# Tuning a minibinder against adenosylcobinamide kinase

The starting design was a 91-residue minibinder with two helices joined by a long loop. Its first helix and that loop lay across the C-terminal region of the target, an adenosylcobinamide kinase from Lactobacillaceae.

Target sequence: MQQGELVLVLGGAKSGKSEFAEKLYAPQDNICYIATGVLQSSDPEMKLRILKHQQRRSSHWQTREQYQNIAQLISQKPRTGYILDDVTMAVTNVFYDLLKNKVKAKQIDDYLDSLSITDLNQLKSSILSQWQQLIEAQKLQHQSLVLVSNEVGLGIVPVTKQTRVLRDLYGEVNQVLAQAADIVYFVVSGIPLKIK

Starting binder: SEQLRAMLELAETYAREYEALIAEIRELIARGEKFALNQGGIDPVLGTPYEGRVPPKEDGTVDGEASLAYVQRLLAKTRARIRELRAELAS

Here is the predicted structure of the unmutated complex.
Amino acid sequence: MQQGELVLVLGGAKSGKSEFAEKLYAPQDNICYIATGVLQSSDPEMKLRILKHQQRRSSHWQTREQYQNIAQLISQKPRTGYILDDVTMAVTNVFYDLLKNKVKAKQIDDYLDSLSITDLNQLKSSILSQWQQLIEAQKLQHQSLVLVSNEVGLGIVPVTKQTRVLRDLYGEVNQVLAQAADIVYFVVSGIPLKIK
Amino acid sequence: SEQLRAMLELAETYAREYEALIAEIRELIARGEKFALNQGGIDPVLGTPYEGRVPPKEDGTVDGEASLAYVQRLLAKTRARIRELRAELAS
């Protein structure tokens, strides 16, 4: 990885994508690790994942737990690099934050069903624009940035509206990021495959 | 050649997933059941993004026969890629 590059690292669960992303930097580098899976006290698997990442990370690396204002973060505090782990969780968290401001959780599917195609596209565009702002900030600052994201395969999805909309968002965000990235890796069983 | 073997293993996995999806779509068509198809991902074997996607209807579901034909085309392309990778590994 050359300095100032945007790198997208894709893979499935337990593919080794996070570990590979960390290896793109040296342990002594001034790196900020952005954990987008904000802790839910009831999720023991997330707690273990965070502990594992803390044990792996160098003492020179800093950790931030956030999923909003990432473009501002990388613009105001240049570093050797950033790692965002992961894009999928950030999209999920923003999606439900936006919906919580509009309706109660049990009404989300009814609310989404009530939206015209134009309104639905505007909702999606508001989330997509945050990633476009991040890309613009990365390119303007020439800031090394590694994005870890889950691959969203081709498949049958439930008819429930929120699941369909969310999976569409994951795919659309990944495509925007892959188009903007200088390098795209797909990690399979710990082996990184460069696909761009 | 570690990269080529990993790509071949990935391609073989995707072919099996497409075969399973084709079978699932056929069952849904036979039962007259509506379904949605997630088509927005990145296919690392075929060089992404997915091309020739089936347009969703207003309710978010897709035409069953069009979906079957689409996944059959993806499977055919994936099988061609597997043959190329196997030939490259043999040379």

Below, residues numbered above 91 belong to the target and all others to the binder. The start of the first helix rested on target strand residues Phe186, Val188, Ile191 and Leu193. Farther along, it joined the binder's loop and second helix around a target loop carrying Leu154, Gly155 and Ile156. The binder's loop also reached Gln175 on a target helix.

All structures and binding outcomes here were computed, and none was measured. Each design was compared with the parent sequence, meaning the best one up to that point.

## Design 1: positions 3 and 24

Methionine in place of Gln3 and lysine in place of Glu24, when put into the parent sequence, shifted predicted binding unfavorably. Gln3 had hydrogen-bonded to the backbone of target Pro192 and rested against Leu193. Methionine's side chain cannot donate that bond, and it only grazed both residues. Lys24 kept little of the glutamate's contact with Ile156. Either loss could have mattered, and both changes were dropped.

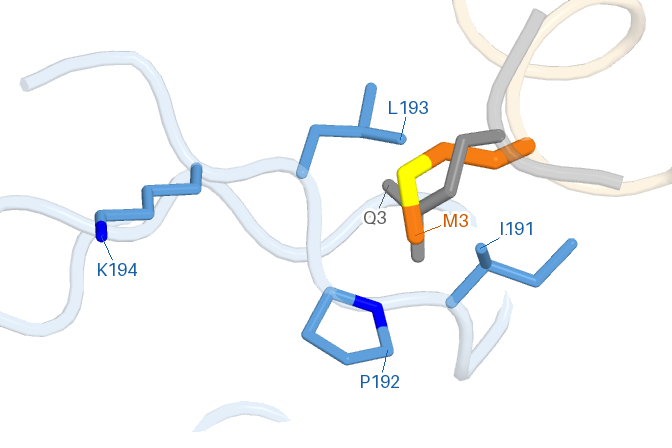
Methionine in place of Gln3 near target Pro192 and Leu193, with the old side chain gray, the new one orange and target residues blue. Only one of the repeated predictions is pictured each time, with dashes for its possible hydrogen bonds; the text counts only contacts that most of the models share.

## Design 2: positions 21 and 53

Following changes to alanine in place of Leu21 and leucine in place of Arg53, the binder was predicted to bind about as strongly as before. Leu21 had covered target Leu154, Gly155 and Ile156, which the short alanine hardly reached. Leu53 gave up the arginine's hydrogen bond to Gln175. Neither contact appeared essential, but the parent was retained.

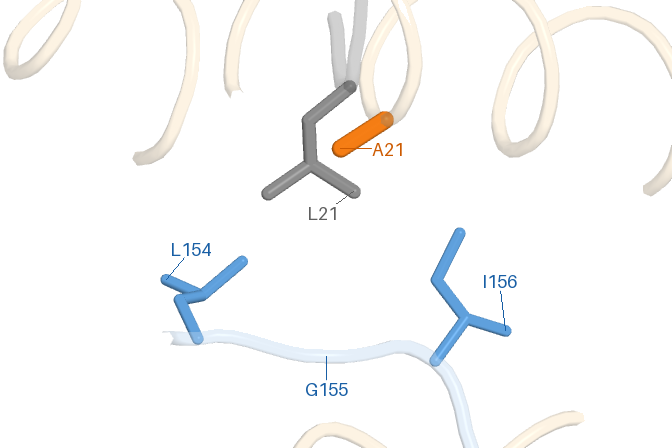
Alanine in place of Leu21, beside target Leu154, Gly155 and Ile156.

## Design 3: positions 7 and 28

For isoleucine in place of Met7 and methionine in place of Leu28, the model expected binding to fall. Ile7 still touched target Leu193, but Met28 had little of the leucine's contact with Ile156, and Tyr70 slipped off Leu154. Both changes preserved hydrophobic character, so shape may have been the problem. Neither was kept.

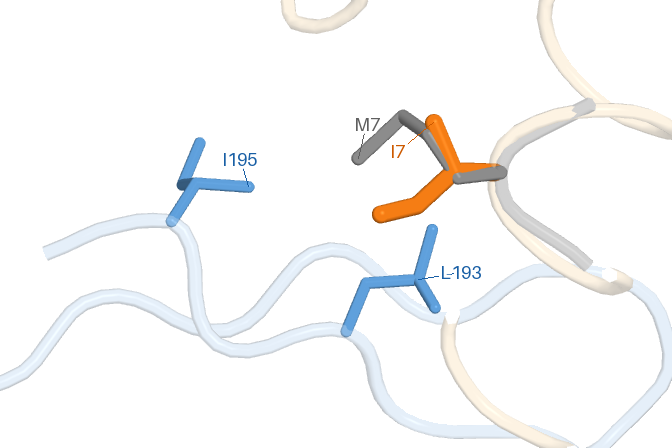
Isoleucine in place of Met7, with target Leu193 and Ile195.

## Design 4: positions 7 and 40

With tryptophan in place of Met7 and asparagine in place of Gly40, the target was predicted to be engaged better than by the parent sequence. The broad indole ring spanned target Leu193 and Ile195, where methionine had reached only Leu193. Asn40 kept the glycine's backbone hydrogen bond to Gln175, added a hydrogen bond to Asp168 and settled against Gly171. Both were plausible contributors, and both entered the parent sequence.

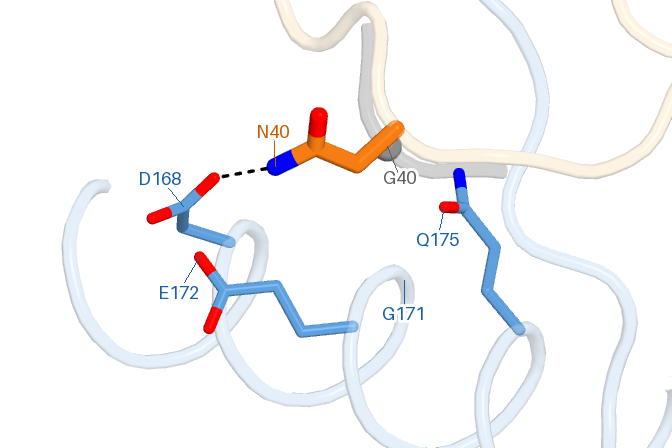
Asparagine in place of Gly40, with target Asp168, Gly171, Glu172 and Gln175.

## Design 5: positions 24 and 38

Glutamine in place of Glu24 and glycine in place of Asn38, added to the parent sequence, left predicted binding about where it was. Gln24 only brushed target Ile156. Gly38 lost the asparagine's hydrogen bond to the Gly153 backbone but kept the main-chain bond to Gly155, which needs no side chain. The pair was not adopted.

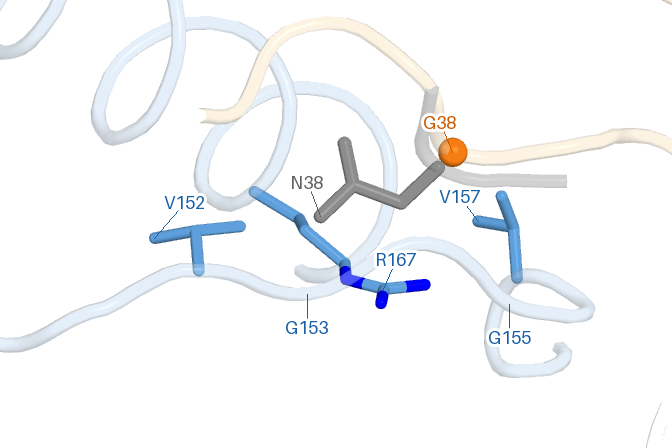
Glycine in place of Asn38, near target Gly153, Gly155 and Val157.

## Design 6: positions 57 and 70

Following changes to arginine in place of Lys57 and methionine in place of Tyr70, the binder was expected to bind more strongly. Neither lysine nor arginine at 57 had a lasting target contact, while Met70 lay against target Leu154 as the tyrosine had. Elsewhere, Pro49 gained contact with Gln175, Gln39 eased off Leu154 and Pro44 left Ile195. These contacts offered no clear explanation. Both changes were carried forward.

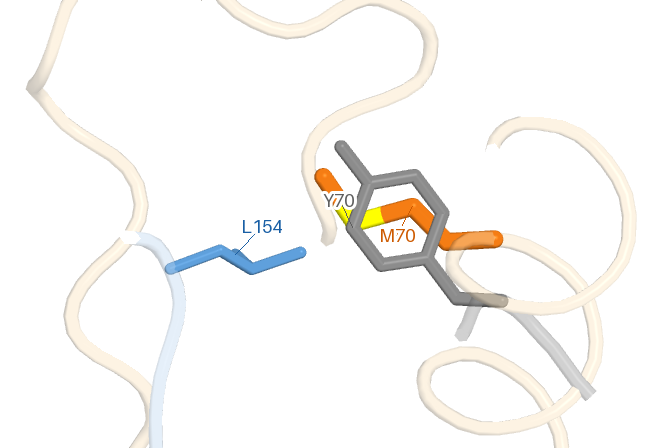
Methionine in place of Tyr70, next to target Leu154.

## Design 7: positions 7 and 18

For phenylalanine in place of Trp7 and leucine in place of Tyr18, the model expected binding to fall sharply. The smaller ring at 7 held target Leu193 but no longer reached Ile195, and Leu18 scarcely met Leu154. Ala6 and Glu9 also lost contacts with the target's strands. Thinner coverage of two hydrophobic patches probably hurt, and the parent stayed.

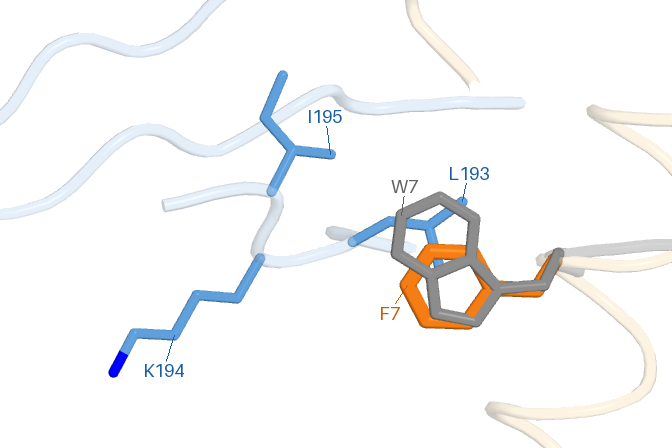
Phenylalanine in place of Trp7, with target Leu193, Lys194 and Ile195.

## Design 8: positions 39 and 44

With isoleucine in place of Gln39 and phenylalanine in place of Pro44, modelled engagement of the target was far worse than with the parent sequence. Gln39 had only skimmed target Leu154, whereas Pro44 had sat against Phe186. Neither replacement found a stable contact, and Pro49 lost Gln175. Proline restricts the backbone, so removing it may have unsettled the loop. Both changes were discarded.

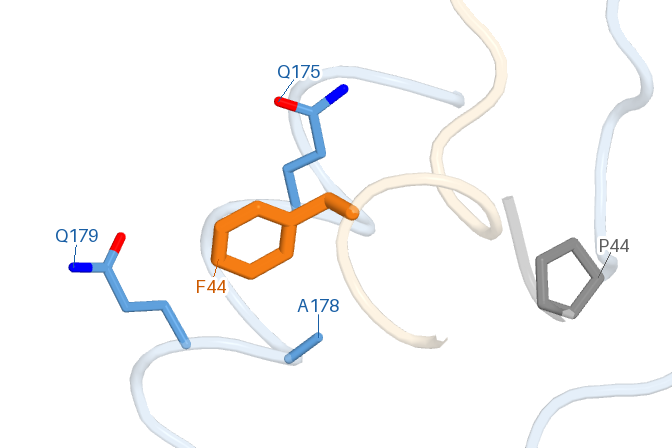
Phenylalanine in place of Pro44 near target Gln175, Ala178 and Gln179, with the old binder overlaid on the new pose.

## Design 9: positions 6 and 39

Serine in place of Ala6 and glutamate in place of Gln39, when put into the parent sequence, shifted predicted binding very unfavorably. Ala6 had touched target Ile191 and Leu193, but serine kept only Leu193. Nearby, Glu2 lost Ile191 and Gln3 lost its bond to Pro192. A hydroxyl may suit this greasy spot poorly. However, Glu39, despite closer contact with Leu154, could also have been responsible. The parent stood.

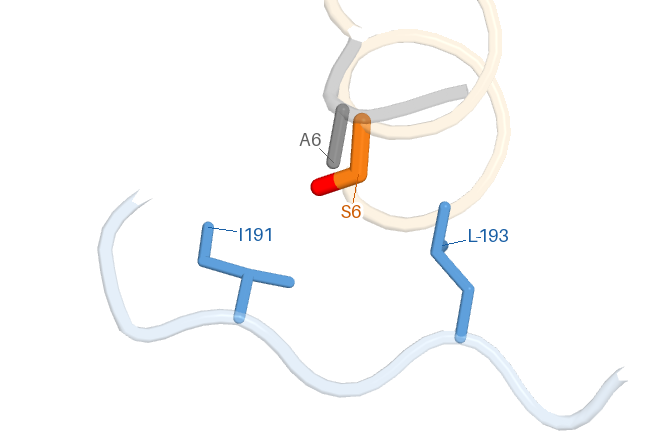
Serine in place of Ala6, beside target Ile191 and Leu193.

## Design 10: positions 9 and 21

Following changes to tyrosine in place of Glu9 and threonine in place of Leu21, the binder was predicted to bind about as strongly as before. Tyr9 preserved contact with target Val188 but lost the hydrogen bond to Ser189. Thr21 made only glancing contact with Leu154 and Gly155, again suggesting that leucine was dispensable here. Neither change was kept.

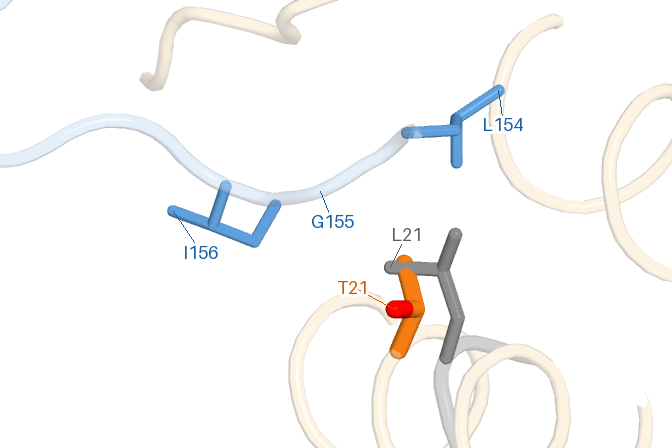
Threonine in place of Leu21, with target Leu154, Gly155 and Ile156.

## Design 11: positions 7 and 9

For alanine in place of both Trp7 and Glu9, the model expected binding to drop steeply. Ala7 touched target Leu193 but fell short of Ile195, and Ala9 lost both Val188 and Ser189. Since position 9 had just tolerated a substitution, the missing tryptophan seemed the likelier cause, though this pair could not establish that. The parent was retained.

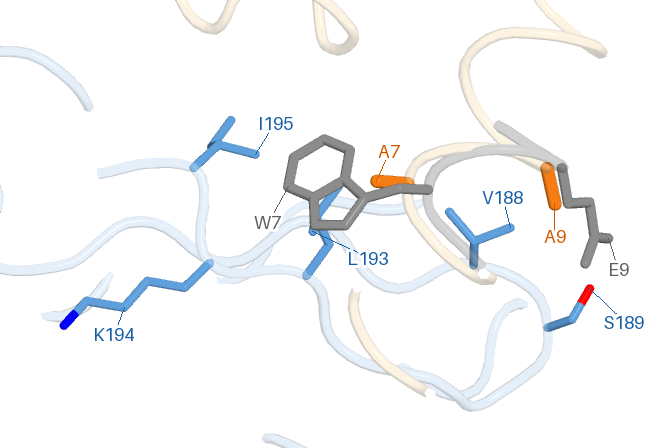
Alanine in place of Trp7 and Glu9, near target Val188, Ser189, Leu193 and Ile195.

## Design 12: position 38

With glycine in place of Asn38, the target was predicted to be engaged better than by the parent sequence. As in design 5, the bond to target Gly153 disappeared and the main-chain bond to Gly155 survived. This time Tyr50 gained contact with Gly153, so removing the side chain may have let the loops fit more closely. The earlier neutral result had included Gln24 and a different parent, so the benefit probably depended on context. Gly38 joined the parent sequence.

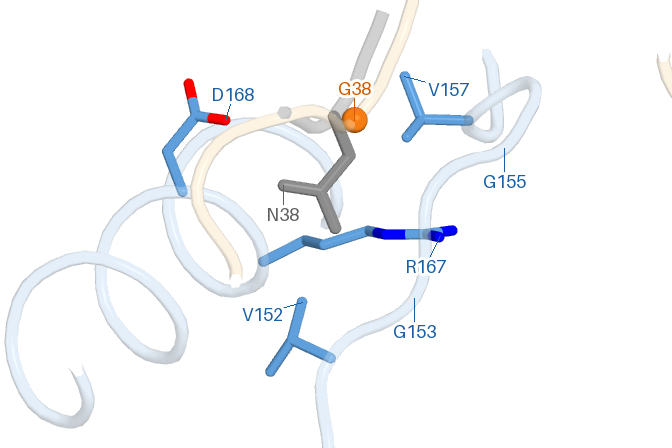
Glycine in place of Asn38, with target Gly153, Gly155, Arg167 and Asp168.

## Design 13: positions 2 and 21

Glutamine in place of Glu2 and proline in place of Leu21, added to the parent sequence, left predicted binding essentially unchanged. Gln2 rested on target Ile191 as the glutamate had. Pro21 kept only Ile156, which Ile25 now also touched while Leu28 withdrew. Proline usually strains a helix, so this tolerance deserved caution. Neither change was adopted.

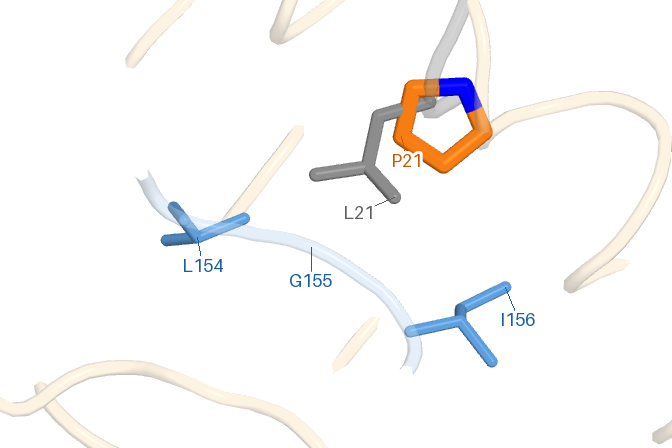
Proline in place of Leu21, near target Leu154, Gly155 and Ile156.

## Design 14: position 9

Following a change to arginine in place of Glu9, the binder was expected to bind about as strongly as before. Arginine gave up target Val188 and the hydrogen bond to Ser189, and only grazed Ile191. Those contacts, and the negative charge, apparently contributed little. The parent kept Glu9.

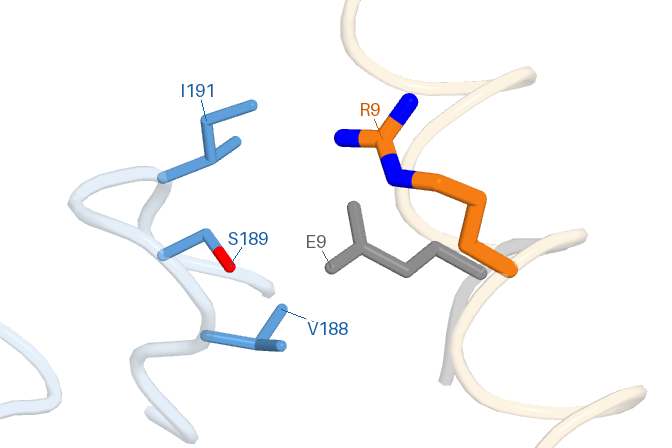
Arginine in place of Glu9, with target Val188, Ser189 and Ile191.

## Design 15: positions 7 and 50

For isoleucine in place of Trp7 and serine in place of Tyr50, the model expected binding to fall a long way. Ile7 retained target Leu193 but lost Ile195. Tyr50 had lain against Gly153 and Leu154 and hydrogen-bonded to the Leu154 backbone, all beyond serine's reach. Losing either aromatic side chain could have been costly, and both changes were dropped.

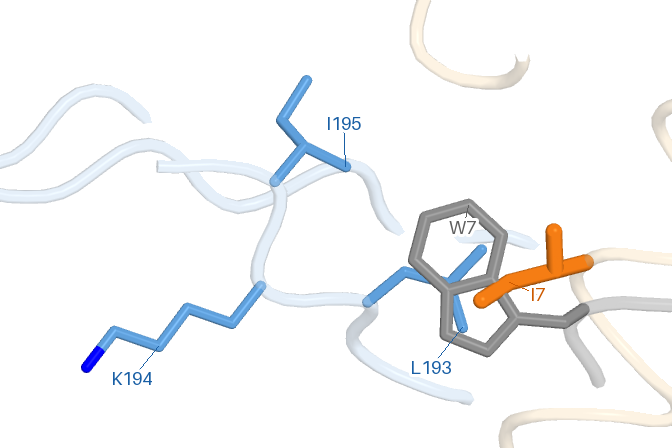
Isoleucine in place of Trp7, beside target Leu193, Lys194 and Ile195.

## Design 16: position 40

With serine in place of Asn40, modelled engagement of the target was about as good as with the parent sequence. In this parent, Asn40 hydrogen-bonded to target Asp168, Glu172 and, through its backbone, Gln175. Serine bonded to the Asp168 backbone and stayed against Gly171, suggesting that a smaller polar residue sufficed. Asn40 remained.

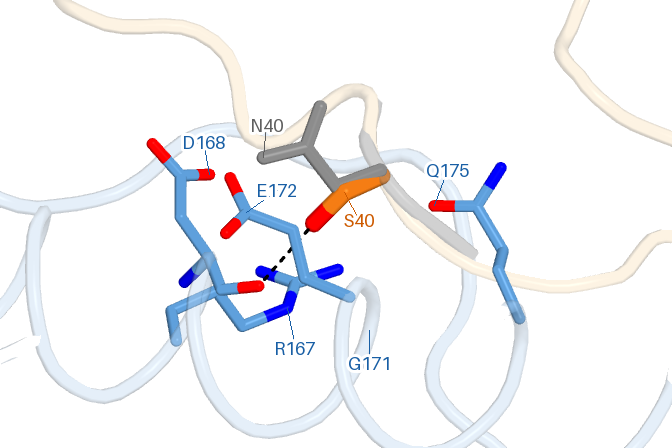
Serine in place of Asn40, with target Asp168, Gly171, Glu172 and Gln175.

## What this target wants from a binder

Design 12 was the best overall, with a confidently modelled interface and predicted binding far better than at the start. It carried Trp7, Gly38, Asn40, Arg57 and Met70.

Final binder: SEQLRAWLELAETYAREYEALIAEIRELIARGEKFALGQNGIDPVLGTPYEGRVPPREDGTVDGEASLAMVQRLLAKTRARIRELRAELAS

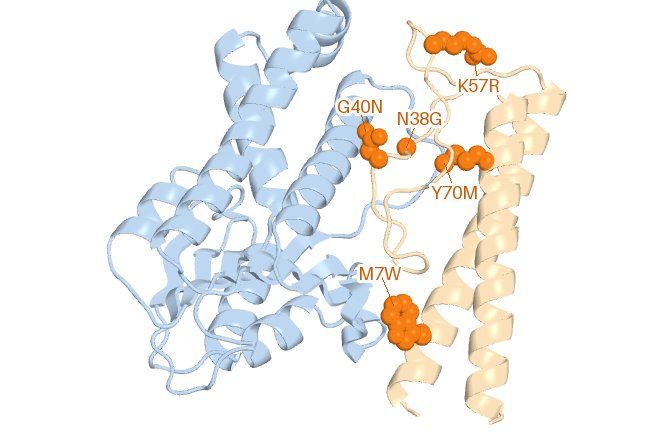
The final complex, with the target pale blue, the binder pale orange and side chains that differ from the start as orange spheres.

On the target's strands, the predictions favored a large hydrophobic side chain at binder position 7. Only tryptophan bridged Leu193 and Ile195, and every design that removed it fared far worse, although always alongside a second change. Gln3, Ala6, Leu10 and Pro44 completed this patch.

Around target Leu154, the predictions favored keeping Tyr18, Tyr50 and Met70, the last adopted together with Arg57. Binder residues 36 and 38 made main-chain bonds to Val157 and Gly155, and glycine at 38 was the only change shown to improve predicted binding by itself. Against the target helix, position 40 suited a small polar residue, either asparagine or serine.

Positions 2, 21 and 53 tolerated substitution, as did 9 with tyrosine or arginine. The predictions argued against shrinking the aromatics at 7, 18 and 50, putting serine at 6, or replacing Gln39 or Pro44, though each of these warnings came from paired changes.